Researcher: The binder covers a largely helical surface, along with the adjoining loops, on an XRE family transcriptional regulator from Bacteroides graminisolvens.

The target sequence is: MNKQNISEFAKKAIDALAYIIRKIRIECGLTIGQASTEIFLEKSRLCNYENTKHSMRVETFAFIIEGYYNYCIRMKAPIPIILAEQYLRIEQSDRLAASF

The starting antibody Fv is: VH: EVQLQESGPSLVKPSQTLSLTCSVTGDSVTSGRWSWIRKFPGNKLEYMGYIKFDGRTFYHPSLKSRISITRDTSKNQYYLQLNSVTTEDTATYYCARGFPEYWGQGTSVTVSS VL: DIVLTQSPATLSVTPGDSVSLSCRASQSIYGELHWYQQKSHESPRLLIKYADELASGIPSRFSGSGSGTDFTLSINSVETEDFGMYFCQQADDDLLTFGGGTKLEIK

Modeller: I call the heavy chain HC and the light chain LC, numbering each sequentially. All structures and outcomes here are computed predictions, and real binding may differ. HC meets the target around I26 to Q34 and Y71 to P78, while LC reaches target R22, I32, Q34 and K43 to C47. Each round is compared with the baseline, the best design so far.

Researcher: LC E32 rests against target I32, close to target E50. What does LC E32Q do?

Modeller: It scores above the starting design and becomes the baseline. Glutamine keeps the I32 contact, and LC Y50 gains a hydrogen bond to target R25. Removing a negative charge near E50 probably relieves repulsion.

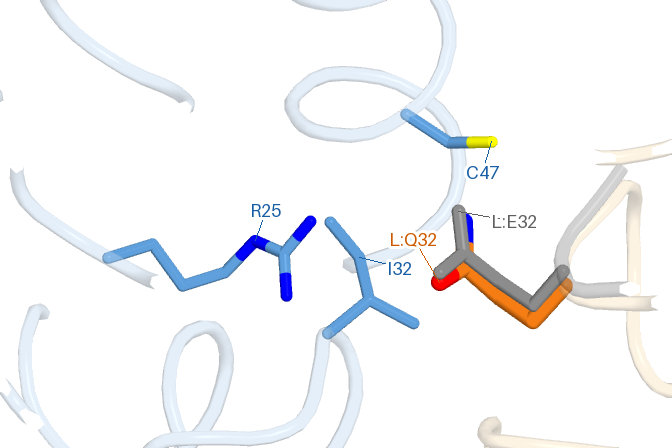
LC E32Q, with the old side chain in gray, the new one in orange and target R25, I32 and C47 in blue. These views use one predicted model apiece and draw its polar contacts as dashes; the text counts only contacts that most of the models share.

Researcher: Next come HC K52R and LC G31L. The lysine touches target G29 and hydrogen-bonds to Y71 and the C28 backbone, while the glycine grazes target C47.

Modeller: The pair comes out far behind in the prediction, with no reliable placement on the target. Both side chains grow, but nothing shows whether either is responsible alone.

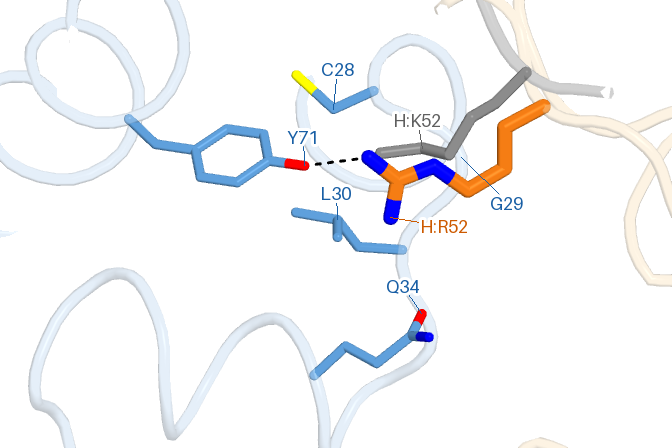
HC K52R beside target C28, G29, L30, Q34 and Y71.

Researcher: What about HC F53A with LC Q32M? The phenylalanine nestles among target C28, Y71, C72, A77, P78 and P80, and the glutamine meets target I32.

Modeller: That scores far below the baseline, and the binding position becomes uncertain. Alanine is plausibly too small for that hydrophobic patch, although the methionine may contribute.

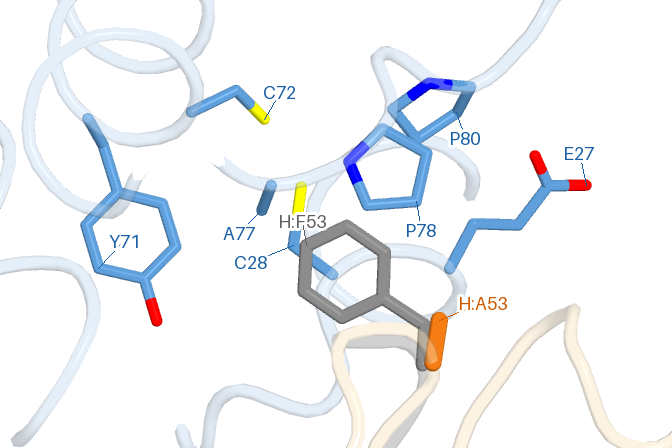
HC F53A overlaid on the baseline pose, near target C28, Y71, C72 and P78.

Researcher: LC Y30 lies against target K43 and S44. LC Y50 leans on target R22 and hydrogen-bonds to R25. How do Y30Q and Y50W fare together?

Modeller: They come out far behind, without a dependable pose. Tryptophan is bulkier and lacks tyrosine's hydroxyl, which may suit the arginines poorly, but the two effects cannot be separated.

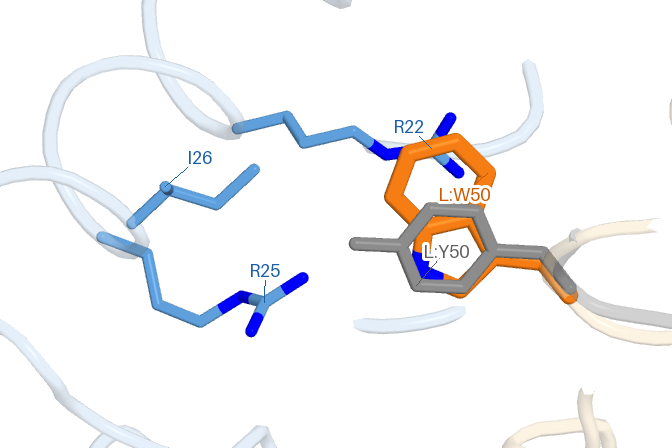
LC Y50W overlaid on the baseline pose, with target R22, R25 and I26.

Researcher: And LC Y30K alone, replacing that ring beside target K43 and S44?

Modeller: This also scores far below the baseline. No convincing complex emerges, but a positive charge next to K43 is a likely cause.

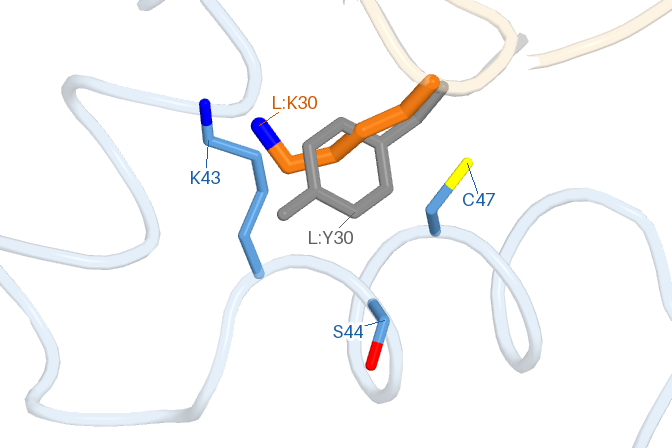
LC Y30K overlaid on the baseline pose, with target K43, S44 and C47.

Researcher: Now HC K52R joins LC A91D and LC D94E. The lysine contacts target C28, G29 and Y71, the alanine brushes target T31 and I32, and the aspartate hydrogen-bonds to target Q34.

Modeller: The trio comes out ahead in the prediction, and all three are carried forward. HC R52 touches target G29 and L30 and bonds to Y71, as HC D54 now does too. LC D91 stays peripheral. LC E94 still touches target Q34, though both it and HC R33 lose their hydrogen bonds there. These mixed changes don't single out a cause.

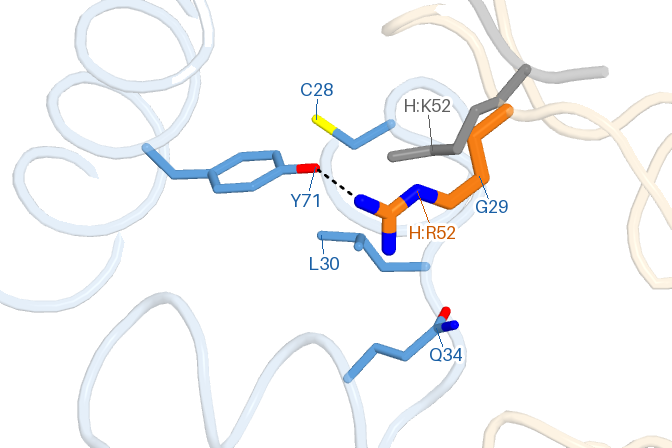
HC K52R among target C28, G29, L30, Q34 and Y71.

Researcher: What if HC R52K reverses that one mutation, at the contact with target G29, L30 and Y71?

Modeller: It scores about level, so arginine stays. Lysine keeps only the G29 contact, yet seems to serve equally well. The previous gain therefore probably owes more to the LC mutations.

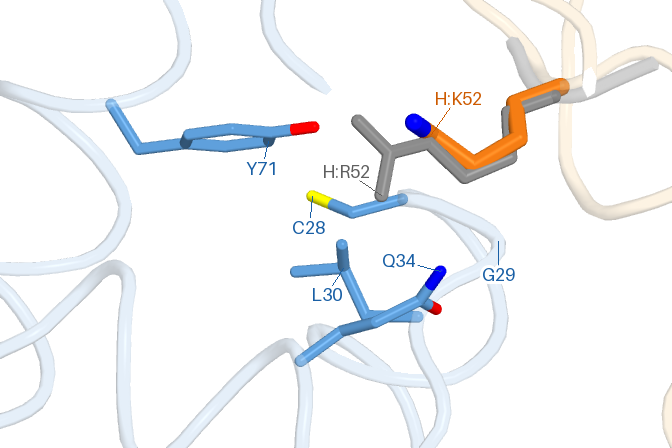
HC R52K with target G29, L30 and Y71.

Researcher: HC R33 sits against target G29 and hydrogen-bonds to its backbone, while HC F58 skims target Q34. What happens with R33Q and F58N?

Modeller: The design falls far behind in the prediction. HC Q33 hardly reaches target I26 and G29, and HC N58 stays marginal. HC R52 loses target L30, and HC D54 its bond to target Y71. Arginine may help seat the neighbouring loop, though it isn't changed alone.

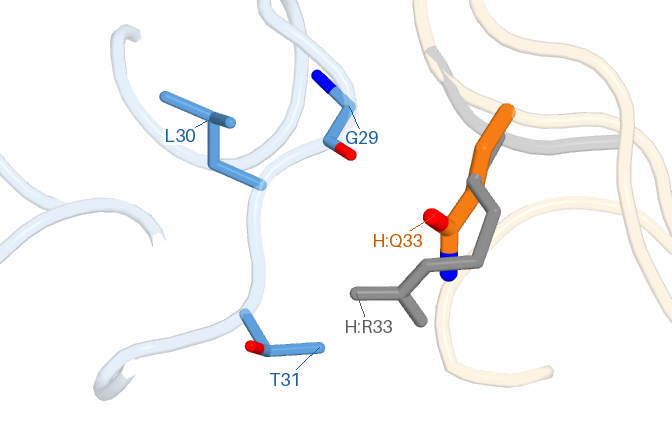
HC R33Q near target G29, L30 and T31.

Researcher: Consider HC S31N, R56F and F58W. The old residues make only glancing contacts: serine with target E27, arginine with E38 and M75, and phenylalanine with Q34.

Modeller: The prediction is essentially unchanged, and the baseline stands. HC N31 settles against target E27, HC F56 grazes target Q34, and HC W58 finds no lasting contact. LC D93 gains contacts with target T31 and G33, while LC Y30 loses target C47. The mutated positions appear to contribute little.

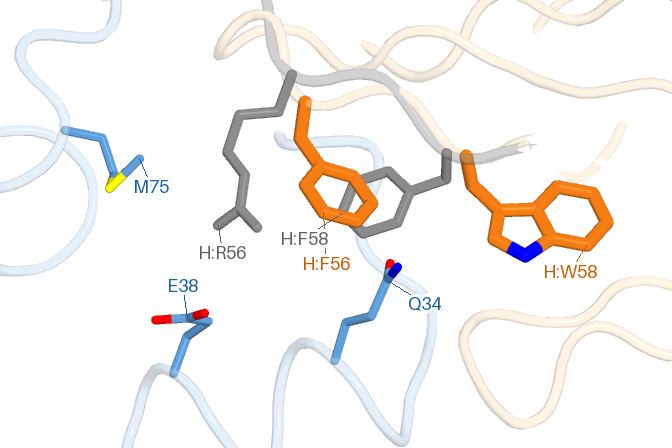
HC R56F and F58W with target Q34, E38 and M75.

Researcher: HC G32 forms a backbone-to-backbone hydrogen bond with target E27. How does G32M do?

Modeller: It comes out roughly even and isn't kept. The bond survives and methionine adds contact with target I26 and E27, but LC Y50 loses its bond to target R25. Gain and loss may cancel.

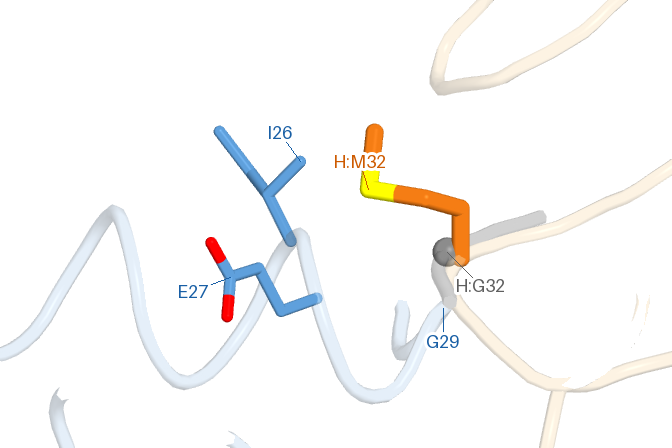
HC G32M beside target I26, E27 and G29.

Researcher: What about HC R33S with LC Y50T, altering the arginine at target G29 and the tyrosine at target R22 and R25?

Modeller: Together they score far below the baseline, leaving no trustworthy pose. Shortening both side chains probably removes support from each chain at once.

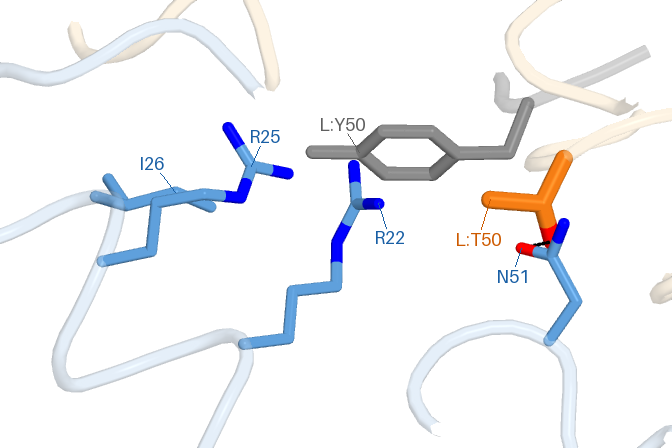
LC Y50T overlaid on the baseline pose, with target R22, R25, I26 and N51.

Researcher: HC R33L changes the same G29 contact, and comes with HC Y50S. That tyrosine hydrogen-bonds to target Q34.

Modeller: This pair ends up far behind. Leucine touches G29 without bonding to it, serine makes no stable contact, and HC R52 slips off G29. LC E94 picks up a bond to Q34, while LC Y50 loses its own to target R25. Weaker support around G29 and Q34 is a plausible explanation.

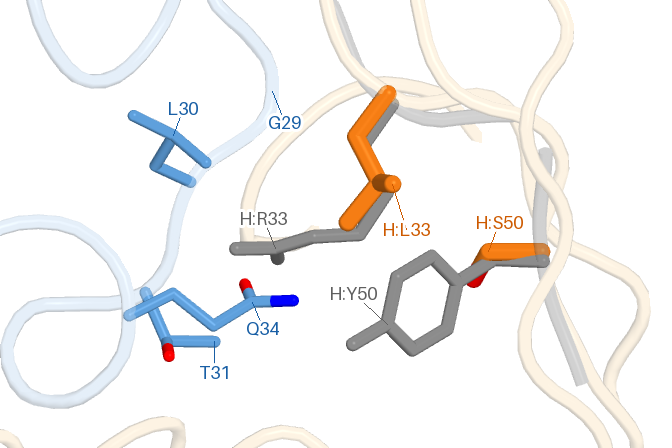
HC R33L and Y50S with target G29, L30, T31 and Q34.

Researcher: HC F99 covers target I26, and LC Y30 spans target K43, S44 and C47. What follows from HC F99L with LC Y30A?

Modeller: They score about the same as the baseline, which stays. Leucine only skims I26, alanine only skims C47, and HC R33 loses its bond to target G29. Neither ring seems essential here, so the trouble with LC Y30K more likely comes from adding lysine than from losing tyrosine.

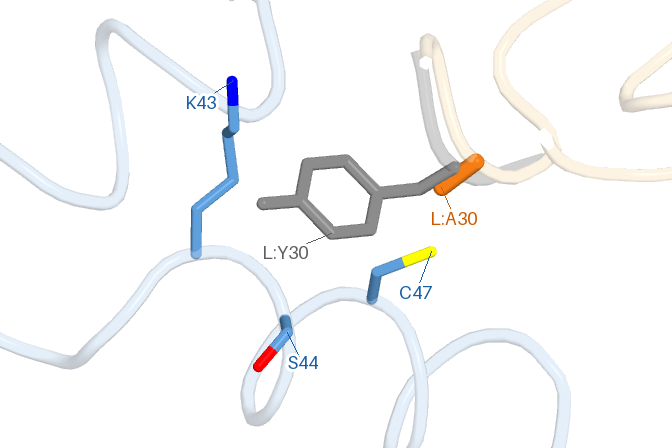
LC Y30A with target K43, S44 and C47.

Researcher: Next are LC Y50R, at the contact with target R22 and R25, and LC E94Q, where glutamate meets target Q34.

Modeller: The result is far behind in the prediction. Glutamine keeps the Q34 contact, while the new arginine presses against R22 and makes no bond to R25. Repulsion between the arginines is the likelier problem, though the lost negative charge could also matter.

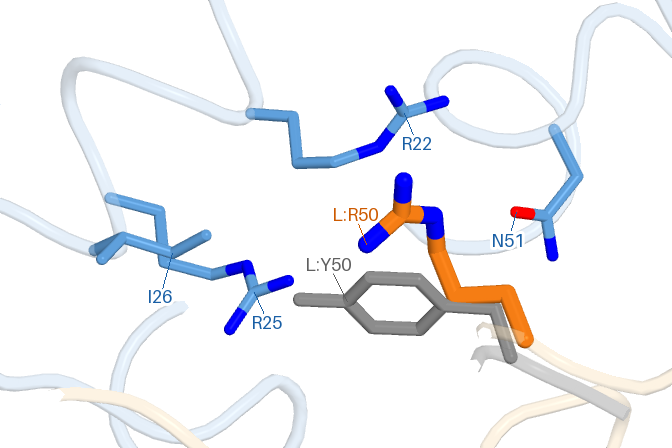
LC Y50R with target R22, R25, I26 and N51.

Researcher: How about HC R33K, LC Y30T and LC E94Y? The old residues meet the target at G29, at K43, S44 and C47, and at Q34, respectively.

Modeller: That combination scores far below the baseline. Lysine touches G29 without the backbone bond, threonine keeps K43 and C47, and the new tyrosine keeps Q34. LC Y50 loses its bond to target R25. Both bonds disappear harmlessly in other rounds, so the contacts don't explain this drop.

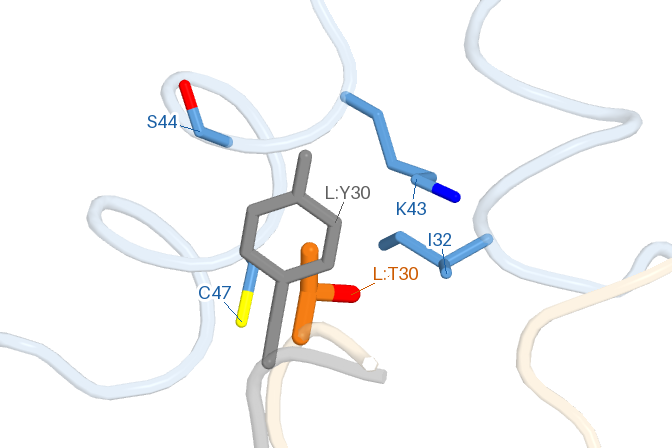
LC Y30T with target I32, K43, S44 and C47.

Researcher: Take HC G32S, F53W and F58W. G32 bonds to the target's E27 backbone, F53 sits among target C28, Y71, C72 and A77, and F58 grazes target Q34.

Modeller: They come out far behind, despite serine and HC W53 adding hydrogen bonds to the backbones of target I26 and P78, respectively. HC W58 has no steady partner. HC R52 loses target L30, and HC D54 and LC Y50 lose their bonds to target Y71 and R25. The large ring at HC 53 may displace its neighbours, but it isn't isolated.

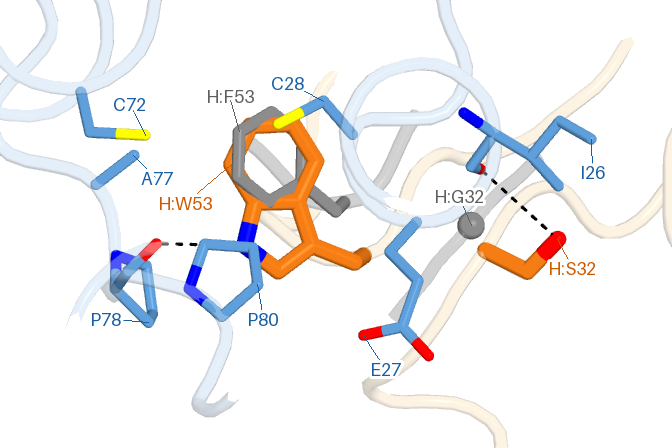
HC F53W and G32S with target I26, E27, C28, A77 and P78.

Researcher: And HC G32F, HC F58K and LC D93Q? Besides the glycine's bond to target E27, there are only faint contacts, from F58 to target Q34 and D93 to target T31.

Modeller: This scores far below the baseline, with no well-defined placement. A rigid ring may fit less easily at HC 32 than flexible methionine, or the more positive overall charge may hurt.

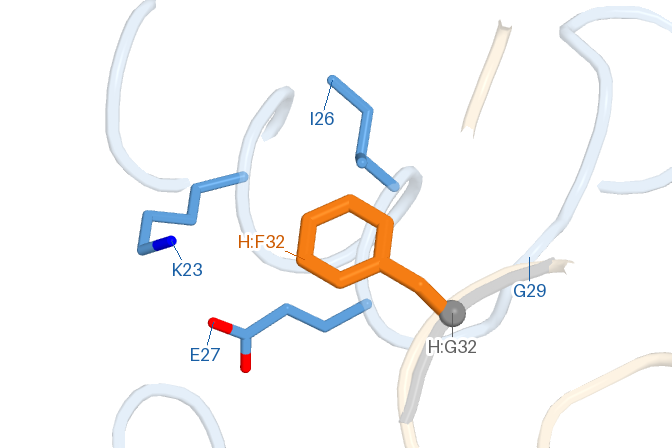
HC G32F overlaid on the baseline pose, with target K23, I26, E27 and G29.

Researcher: What do HC F53M and LC G31L do? The phenylalanine contacts target C28, Y71, C72 and A77, and the glycine has no consistent partner.

Modeller: They come out ahead in the prediction, and both are kept. Methionine lies against target C28, P78 and P80 and forms a backbone-to-backbone bond with C28. Leucine reaches target C47 and N51. HC R52 trades its bond to target Y71 for a salt bridge with E38, LC D93 bonds to target T31, and HC R33 loses its bond to target G29. Better hydrophobic fit at either mutated site could explain the gain. HC R52 and LC L31 fared badly together earlier, so their effect seems to depend on the surrounding residues.

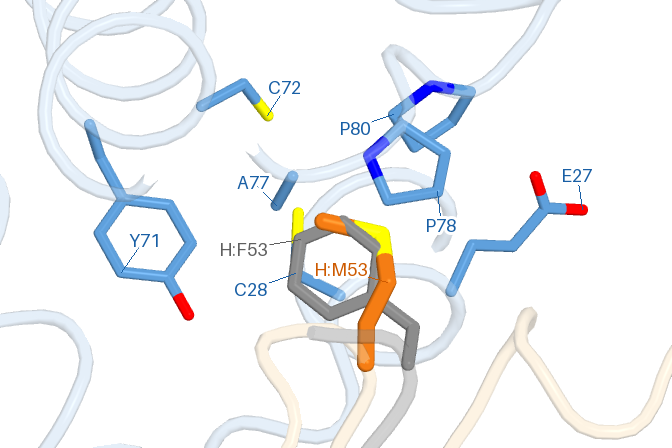
HC F53M with target C28, Y71, P78 and P80.

Researcher: Which design is best overall?

Modeller: This one, carrying HC K52R and F53M with LC G31L, E32Q, A91D and D94E. It scores far above the start, with a confidently predicted interface.

Its sequence is: VH: EVQLQESGPSLVKPSQTLSLTCSVTGDSVTSGRWSWIRKFPGNKLEYMGYIRMDGRTFYHPSLKSRISITRDTSKNQYYLQLNSVTTEDTATYYCARGFPEYWGQGTSVTVSS VL: DIVLTQSPATLSVTPGDSVSLSCRASQSIYLQLHWYQQKSHESPRLLIKYADELASGIPSRFSGSGSGTDFTLSINSVETEDFGMYFCQQDDDELLTFGGGTKLEIK

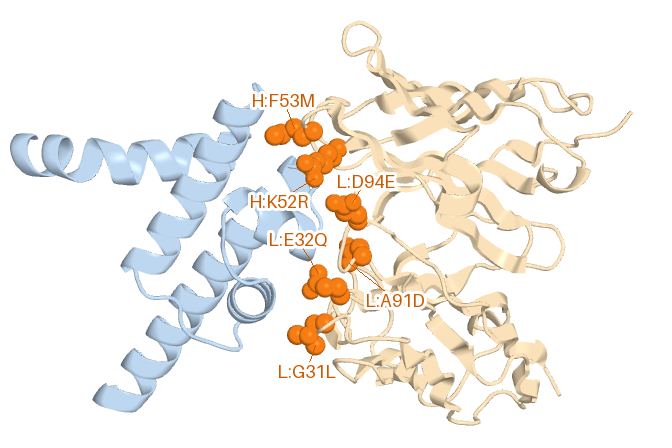
The whole final complex, with the target in pale blue, the binder in pale orange and the mutated side chains as orange spheres.

Researcher: So what does this target want from a binder?

Modeller: The predictions favor close contact along target E27 to Q34. HC G32 and M53 and LC D92 and D93 supply backbone hydrogen bonds, HC Y50 bonds to target Q34, and arginine or lysine serves at HC 52. HC 53 seems to suit a medium-sized hydrophobic side chain against target C28 and the prolines, with HC D54 bonding to target Y71 nearby. Leucine at LC 31 reaches target C47, and neutral glutamine is preferred to glutamate at LC 32, near target E50. Acidic LC E53 and D92 pair with target R22 and K43.

The predictions also favor keeping HC R33 and LC Y50. Every design replacing either scores far below its baseline, though always with other mutations present. Avoid positive side chains facing target K43 or R22, and be wary of very small or very bulky residues at HC 53. Extra contacts alone do not ensure stronger predicted binding.